The target is a DUF3127 domain-containing protein from Bacteroidales.

Target sequence: MEIKGKIIAVLPVRDGIGKTSGNEWKSREFVLETEESRPQSVCLQLMNANIDRYAVETGMTVHVKFDISARQWDNRWFNTLTAWEVTVIKDKEDVQS

Starting antibody Fv, numbered sequentially along each chain: VH: EVKLEESGGGLVQPGGSMKLSCAASGFNFKYTVLDWVRQSPEKGLEWVAEIGRSESGGAIHYAESVKGRFTVSRDDSKSSVYLQMNSLRAEDTGIYYCSGQIFLYWGQGTLVTVSA VL: QVVLTQSPGIMSASPGEKVTITCSASSSVRSIYWFQQKPGTSPKLWIYSTEYLASGVPARFRGSGSGTSYSLTISRMEAEDAATYYCQQDDMGATTFGGGTKLEIK

Here is the predicted structure of the unmutated complex.
């Protein structure tokens, strides 16, 4: 699955232990605004080594390939969008003087 | 305007050492992944090394052909990335490019010639 | 490590001809990038994520493929398209490039 948009927020790295796998994980969430006529906010995450691989920053326009998975909690289902490829189409213009 | 400028190339004997530098401007250097890519007529483009962002752990990866001989490093205060090349071989000859943001930005390259 | 094999190594095309350049991976990858390089210049990102044109790339270019088989196609060759094209992948944690395809104008 894929989406294109402008990054409007980047959240701090979180970590934990996978309940099923028992393995350590790291995650960085970022929010992009879609480029459609009615923009939507979409929250995606980068996992583990991809956090270092893909430098996401507010103001970048990116194309993202991602997987969707859902987990159940308290009889509700929650989607998680996990980016596996991020391509910077347009960097932020105000990088350095 | 994004700019990457490599320097430090030249002629070196087999078994010798050389250090390449790449000075960058016009993008958020300390939050950017940097790569070294070399080019020769025989092999075309060949990825050499990558260094990640310092704040994310700065993970370093090498191509198998250079592992143990080359060392990549970065100095964010100088907006610079470096490639220390040791035990040079004739097959290391080529134009060495500095690249940023997963091959979005490229410098003009610096020529390294390894010849007896 | 994934080996990318491009074919052909060199080819020529007349203006208006359809051109197809292939990139074969030694094991399955999820996407391929394409770079264009003209003599005396640095490579430029040309096609990203298998099928998407980089900024400023003419609409006559198309990328396609999946798994181990990918291609770059030019629907109608123009003189300015003469260049060397490289495929690239970074799935599985290591970056590799193909050997290049030199495309010449007749």
């Amino acid at each position: 699955m894929e989406i294109k948009g402008k990054i409007i927020a980047v959240l701090p790295v979180r970590d934990g232990i996978g309940k099923t796998s028992g393995n350590e994980w790291k995650s960085r969430e970022f929010v992009l605004e879609t480029e459609e006529s009615r923009p939507q906010s979409v929250c995606l995450q980068l996992m583990n080594a991809n956090i270092d691989r893909y430098a996401v920053e507010t103001g970048m326009t990116v194309h993202v390939k991602f997987d969707i998975s859902a987990r159940q909690w308290d009889n509700r289902w929650f989607n998680t969008l996990t980016a596996w490829e991020v391509t910077v189409i347009k960097d932020k213009e105000d990088v350095q003087s | 305007e994004v700019k990457l400028e490599e320097s430090g190339g030249g002629l070196v004997q087999p078994g010798g050492s050389m250090k390449l530098s790449c000075a960058a401007s016009g993008f958020n250097f300390k939050y950017t992944v940097l790569d070294w890519v070399r080019q020769s007529p025989e092999k075309g483009l060949e990825w050499v090394a990558e260094i990640g962002r310092s704040e994310s752990g700065g993970a370093i990866h090498y191509a198998e052909s250079v592992k143990g001989r080359f060392t990549v490093s970065r100095d964010d205060s100088k907006s610079s990335v470096y490639l220390q090349m040791n035990s040079l071989r004739a097959e290391d000859t080529g134009i060495y490019y500095c690249s940023g943001q997963i091959f979005l930005y490229w410098g003009q390259g610096t020529l390294v010639t390894v010849s007896a | 490590q994934v080996v990318l094999t491009q074919s052909p190594g060199i080819m020529s095309a007349s203006p208006g001809e359809k051109v197809t350049i292939t990139c074969s991976a030694s094991s399955s990858v999820r996407s391929i990038y394409w770079f264009q390089q003209k003599p005396g210049t640095s490579p430029k990102l040309w096609i990203y994520s298998t099928e998407y044109l980089a900024s400023g790339v003419p609409a006559r270019f198309r990328g396609s493929g999946s798994g181990t088989s990918y291609s770059l196609t030019i629907s109608r060759m123009e003189a300015e398209d003469a260049a060397t094209y490289y495929c690239q992948q970074d799935d599985m944690g290591a970056t590799t490039f193909g050997g290049g395809t030199k495309l010449e104008i007749k």

All structures and effects on binding described here are computed predictions, and none has been tested experimentally.

## VH E55A

The first variant, VH E55A in CDR-H2, scores below the starting design and cannot be placed confidently on the target. The original glutamate makes no consistent contact with the target, so the contacts do not explain the drop. The starting design remains the baseline.

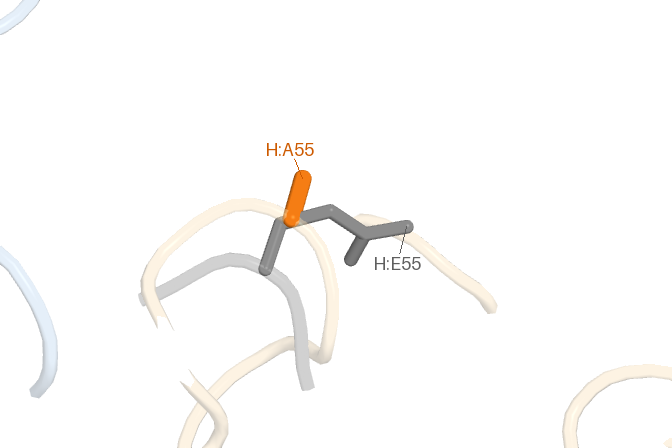
VH E55A, with the old side chain in gray and the new one in orange; target residues, blue in these close-ups, are too distant to appear here. Each close-up shows one of several predicted models, with close polar atoms joined by dashes; the text goes by what most predictions agree on, which may be fewer bonds.

## VL D90Q

With VL D90Q in CDR-L3, predicted affinity is essentially unchanged. The aspartate lies against target R53 and forms a salt bridge with it, while the neutral glutamine variant makes a backbone hydrogen bond to the same residue. The charge pair appears replaceable, but the exchange offers no advantage and is not kept.

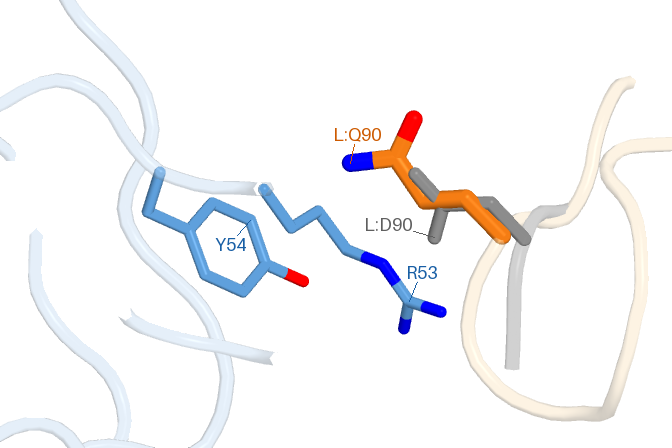
VL D90Q with target R53 and Y54.

## VH R53E+A59V+Y105H

VH R53E+A59V+Y105H ranks far lower than the baseline, with no reliable binding pose. Before the change, VH R53 hydrogen-bonds to the backbone of target I51 and rests against target A55, VH A59 grazes target D52, and VH Y105 hydrogen-bonds to target D91.

Glutamate might seem a good answer to the positive charge of nearby target R28, but it would also sit near the acidic target D52. With the substitutions made together, the cause cannot be isolated.

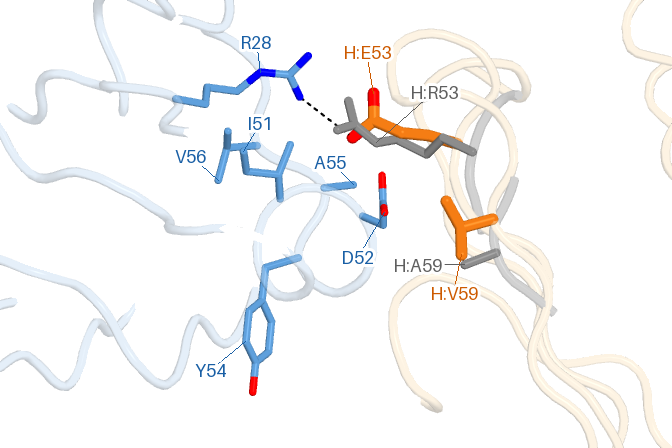
VH R53E and A59V near target R28, I51, D52 and A55.

## VH Y31F+S54K+Q101R

Predicted affinity rises with VH Y31F+S54K+Q101R, which becomes the baseline. VH F31 lies against target E57 just as the tyrosine did, and neither serine nor lysine at VH 54 holds a lasting contact.

The conspicuous difference is in CDR-H3. VH Q101 only leaned on target V88, whereas arginine forms salt bridges with target E57 and D91, hydrogen-bonds to the backbone of target A55 and rests against target M60. A long, positive side chain suits this acidic patch, although its share of the gain is not tested separately.

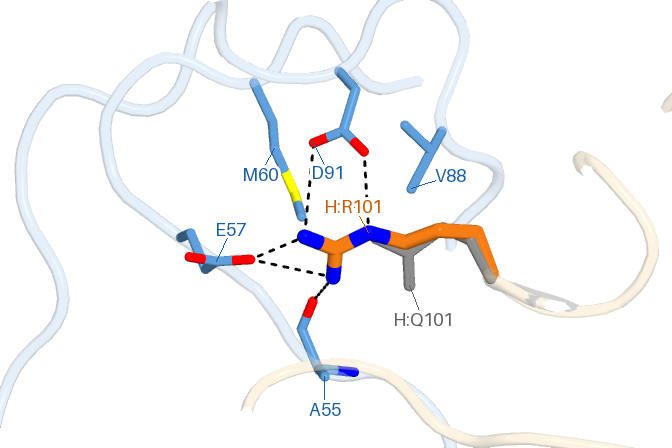
VH Q101R among target A55, E57, M60, V88 and D91.

## VL S49R

VL S49R in CDR-L2 is predicted to bind much worse, and the model finds no convincing pose for it. The serine hydrogen-bonds to target E85. Arginine could in principle pair with that glutamate, but it probably needs more room than the site offers, and it would bring a positive charge close to target K65.

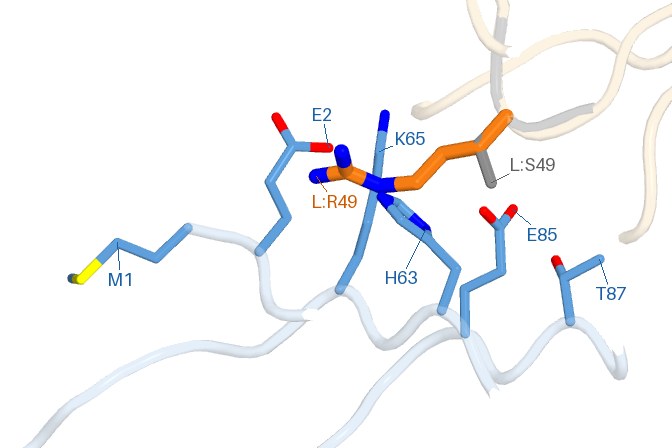
VL S49R laid onto the baseline pose, near target H63, K65, E85 and T87.

## VH G52F

The CDR-H2 variant VH G52F scores below the baseline. Glycine only brushes target D52, while phenylalanine presses against both target D52 and R53. The added contact may be a poor fit, placing a bulky nonpolar ring against charged residues, or the loop may need glycine's flexibility.

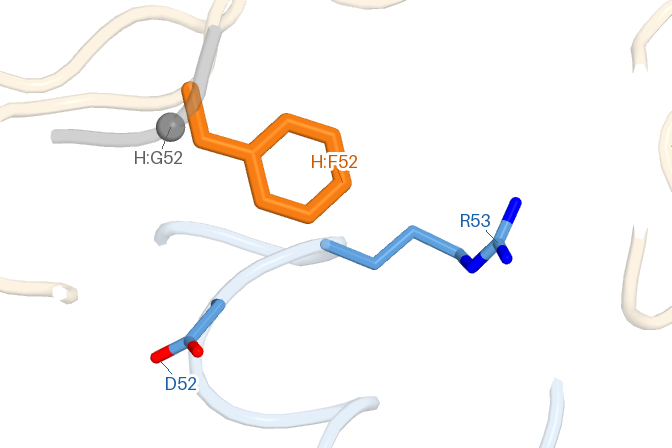
VH G52F beside target D52 and R53.

## VH R53A

VH R53A ranks level with the baseline and is not carried forward. Alanine gives up the arginine's backbone hydrogen bonds with target I51 and D52 and its contact with target A55. VH S56 also loses its hydrogen bond to target D52. Relief of the repulsion between VH R53 and target R28 may offset those losses in this baseline.

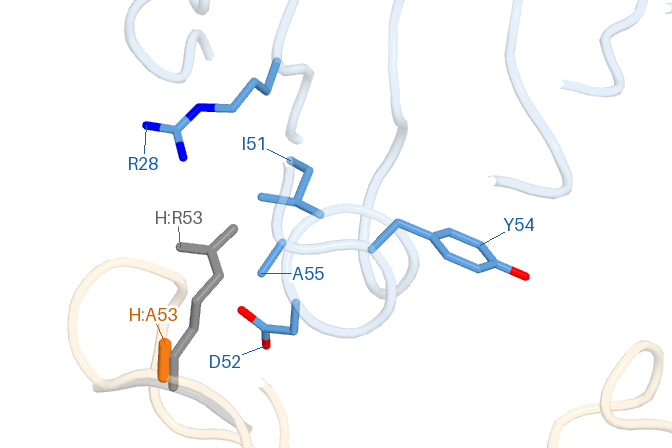
VH R53A near target R28, I51, D52, Y54 and A55.

## VH I102F

Predicted affinity falls with VH I102F in CDR-H3. Isoleucine nestles against target R53 and Y54, but the larger phenylalanine keeps only a glancing contact with Y54. Target R53 also loses its salt bridge with VH E50 and its packing with VL D90. A flat ring seems to fit less well here than a compact, branched side chain.

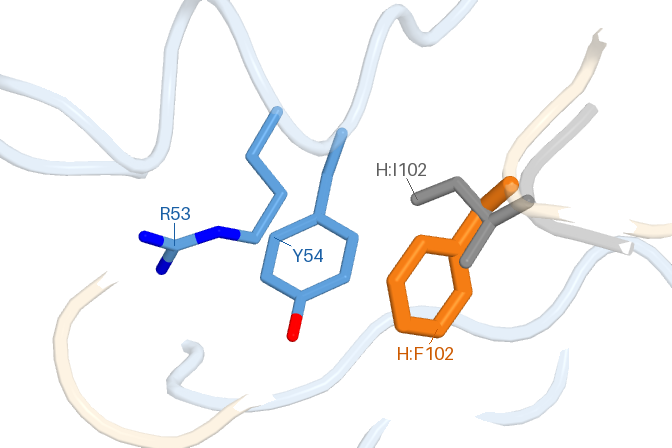
VH I102F with target R53 and Y54.

## VL S49T

VL S49T ranks lower than the baseline. Threonine preserves serine's hydrogen bond to target E85 and adds contacts with target H63 and K65, so nothing obvious is lost. Taken with the arginine variant, this suggests a tight site where even an extra methyl group causes crowding.

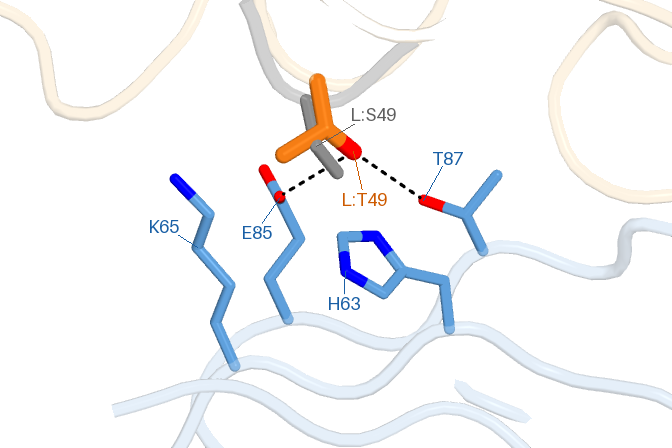
VL S49T among target H63, K65, E85 and T87.

## VH V33T

VH V33T in CDR-H1 is predicted to bind better and becomes the baseline. Valine rested against target R53. Threonine has nearly the same shape, but its hydroxyl allows a hydrogen bond to the backbone of target D52, a plausible source of the gain.

The surroundings adjust too. VH R53 moves its hydrogen bond from the backbone of target I51 to that of V56, and VL T95 gains a hydrogen bond to target R53. VH A59 takes over from VH S56 in packing against target D52.

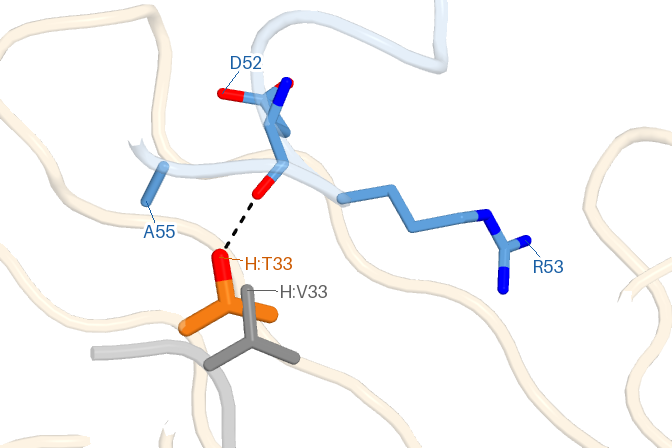
VH V33T with target D52, R53 and A55.

## VH E55A+S56Y and VL D90N

The combination VH E55A+S56Y + VL D90N scores far below the baseline. VH E55 by now forms a salt bridge with target R28, which alanine removes. VH Y56 trades serine's hydrogen bond to target D52 for one to R28, and lies against target I51 and D52.

VL N90 hardly reaches target R53, which loses its salt bridges with both VL D90 and VH E50. The lost charge pairs may outweigh the tyrosine's new contacts, but no single substitution can be blamed.

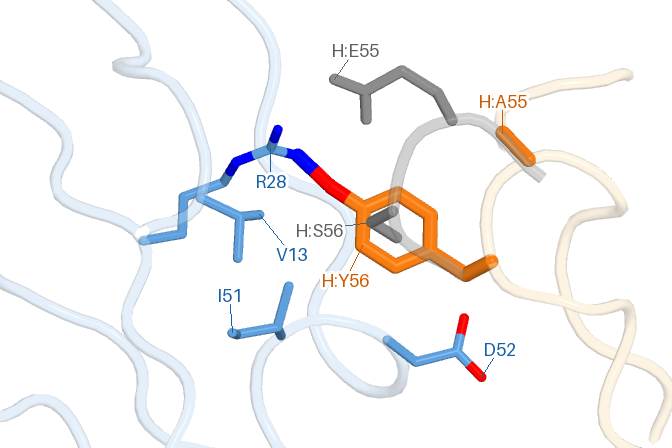
VH S56Y and E55A near target V13, R28, I51 and D52.

## VH F31R

Predicted affinity falls sharply with VH F31R in CDR-H1. Like phenylalanine, the arginine lies against target E57, but it forms no salt bridge there and places a positive charge near target R28. VH R101 also loses contact with target M60. Repulsion and the loss of the aromatic ring may both contribute.

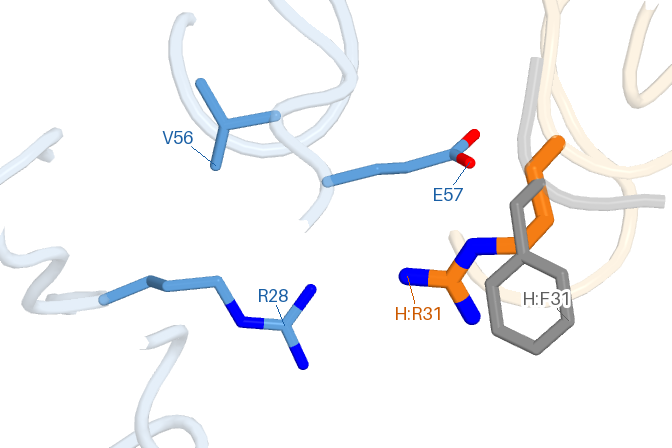
VH F31R with target R28, V56 and E57.

## VH T33Q

VH T33Q is predicted to bind far worse. Glutamine loses threonine's hydrogen bond to the backbone of target D52 and only skims target R53, while the salt bridge between VH E50 and target R53 disappears. Polarity alone is evidently not enough: the site seems to favor a short side chain that holds its polar group close to the backbone.

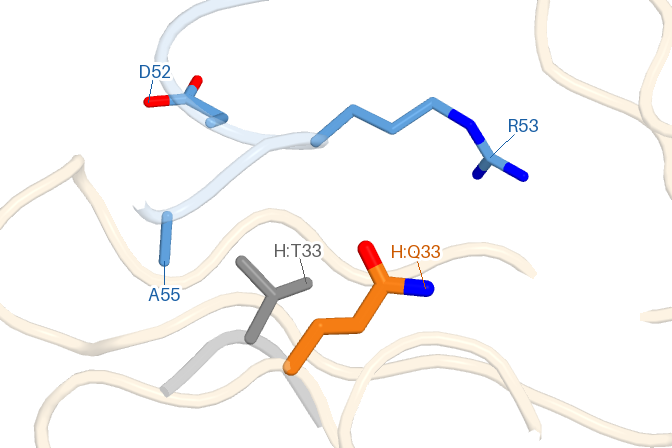
VH T33Q with target D52, R53 and A55.

## VL G93P

The CDR-L3 variant VL G93P ranks lower. Glycine lightly touches target R53, and proline makes no stable contact. VL M92 now meets target R53, while VL Y33 loses its packing with target T87. Proline restricts the backbone and lacks an amide hydrogen, so it may reshape the loop unfavorably.

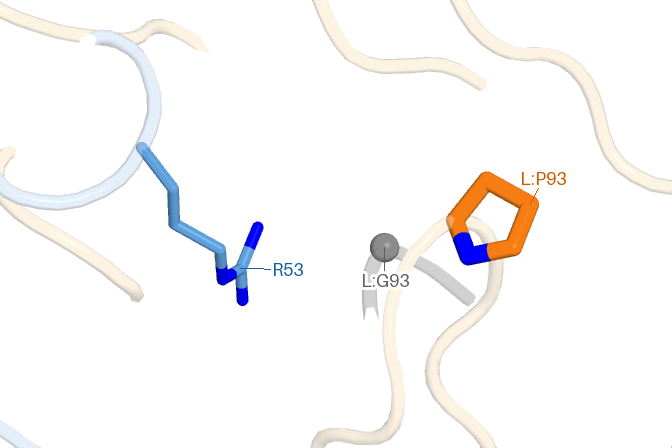
VL G93P beside target R53.

## VL Y33H

With VL Y33H in CDR-L1, predicted affinity rises substantially, making this the new baseline. Tyrosine hydrogen-bonds to and lies against both target E85 and T87. The smaller histidine keeps these interactions with E85 alone.

Elsewhere, packing improves between VH T33 and target D52, VH R101 and target D91, and VH I102 and target Y54. The salt bridge from VH E50 to target R53 is lost, along with some CDR-H2 packing. The shorter ring may let the Fv settle more closely, though the contacts do not fully explain so large a gain.

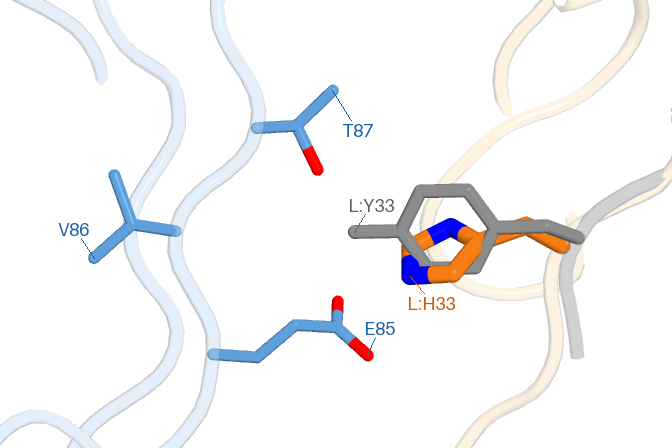
VL Y33H with target E85, V86 and T87.

## VH R53W

VH R53W scores well below the baseline, a large drop. Tryptophan lies against target D52 and A55 and removes the like-charge pairing with target R28, but gives up arginine's hydrogen bond to the backbone of target V56. The salt bridge from VH E55 to target R28 also goes, as does the packing of VH T33 and R101 against target D52 and D91, respectively. The new ring does not appear to compensate.

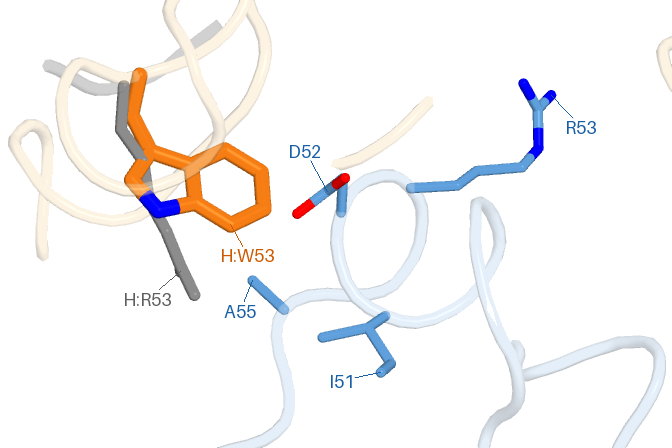
VH R53W near target I51, D52, R53 and A55, with the previous binder laid onto the new pose.

## VH R53S

VH R53S also ranks far lower. Serine replaces the link to target V56 with a backbone hydrogen bond to target D52. VH T33 and R101 lose the same packing as before, and VH I102 slips away from target V86.

Bulk cannot explain both this result and the tryptophan's. Since alanine was tolerated earlier, the arginine may have become important only in the later baselines, where it reaches target V56.

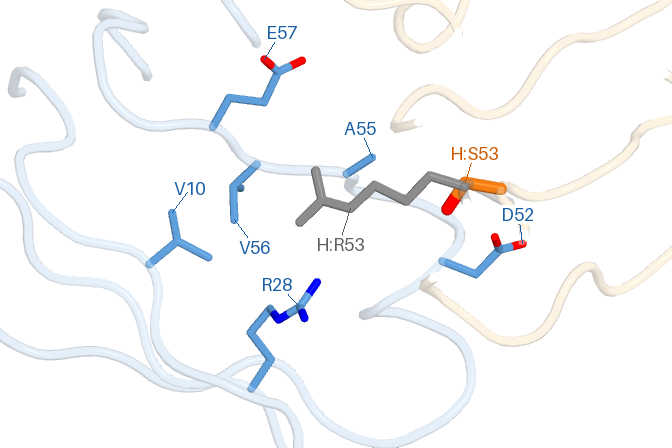
VH R53S near target R28, D52, A55, V56 and E57.

## VH E55A+I102L+L104V

VH E55A+I102L+L104V is predicted to bind much worse, and the baseline stands. Alanine again removes the salt bridge to target R28. VH I102 spans target Y54, V86 and V88, whereas leucine touches R53 and Y54 and leaves the valines behind. Shortening VH L104 to valine nearly ends its contact with target V88. Both the charge pair and the hydrophobic packing may matter, but their effects cannot be separated here.

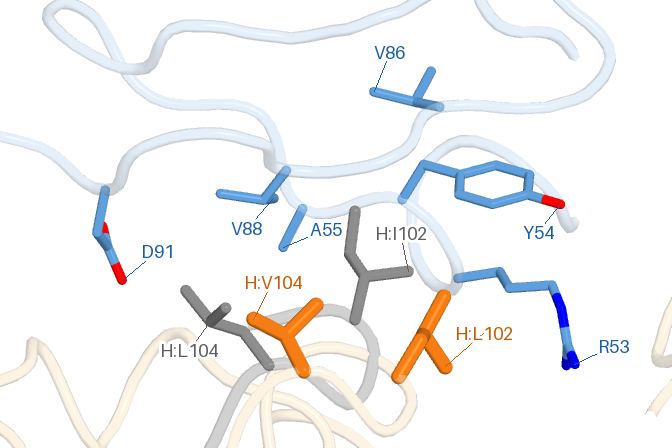
VH I102L and L104V near target R53, Y54, V86 and V88.

## The resulting design

The best design carries VH Y31F+V33T+S54K+Q101R and VL Y33H. It ranks far higher than the starting Fv, and its interface is modeled with confidence.

Final sequence: VH: EVKLEESGGGLVQPGGSMKLSCAASGFNFKFTTLDWVRQSPEKGLEWVAEIGRKESGGAIHYAESVKGRFTVSRDDSKSSVYLQMNSLRAEDTGIYYCSGRIFLYWGQGTLVTVSA VL: QVVLTQSPGIMSASPGEKVTITCSASSSVRSIHWFQQKPGTSPKLWIYSTEYLASGVPARFRGSGSGTSYSLTISRMEAEDAATYYCQQDDMGATTFGGGTKLEIK

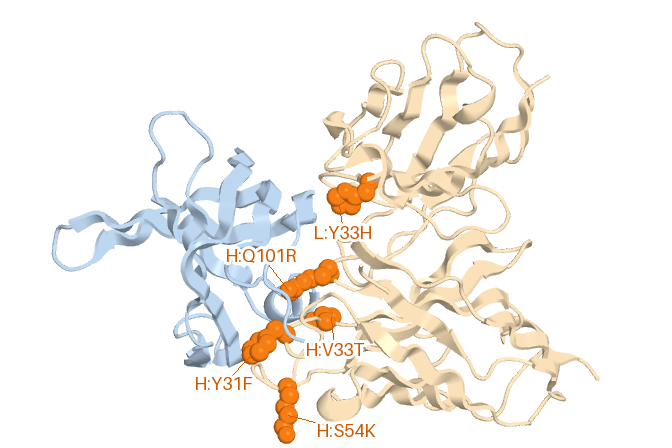
The final complex, with the target in pale blue, the binder in pale orange and side chains that differ from the start as orange spheres.

## What this target wants

On the VH side, the predictions favor a short hydroxyl side chain at VH 33 for the backbone of target D52, and an aromatic ring at VH 31 against target E57. Arginine at VH 101 bridges target E57 and D91, though it was only tested with other substitutions. In the final setting, CDR-H2 does best with VH R53 reaching the backbone of target V56 and VH E55 pairing with target R28. Branched hydrophobic residues, VH I102 and L104, cover the patch formed by target Y54, V86 and V88.

On the VL side, the favored partners for target E85 are compact and polar: histidine at VL 33 and serine at VL 49. VL Y48 and Y52 supply aromatic packing around target H63, although neither was varied.

The predictions argue against enlarging VL S49, replacing the glycines with phenylalanine at VH 52 or proline at VL 93, and using arginine at VH 31, glutamine at VH 33 or phenylalanine at VH 102. Overall, they favor side chains of the right length and polarity over those that simply add contact.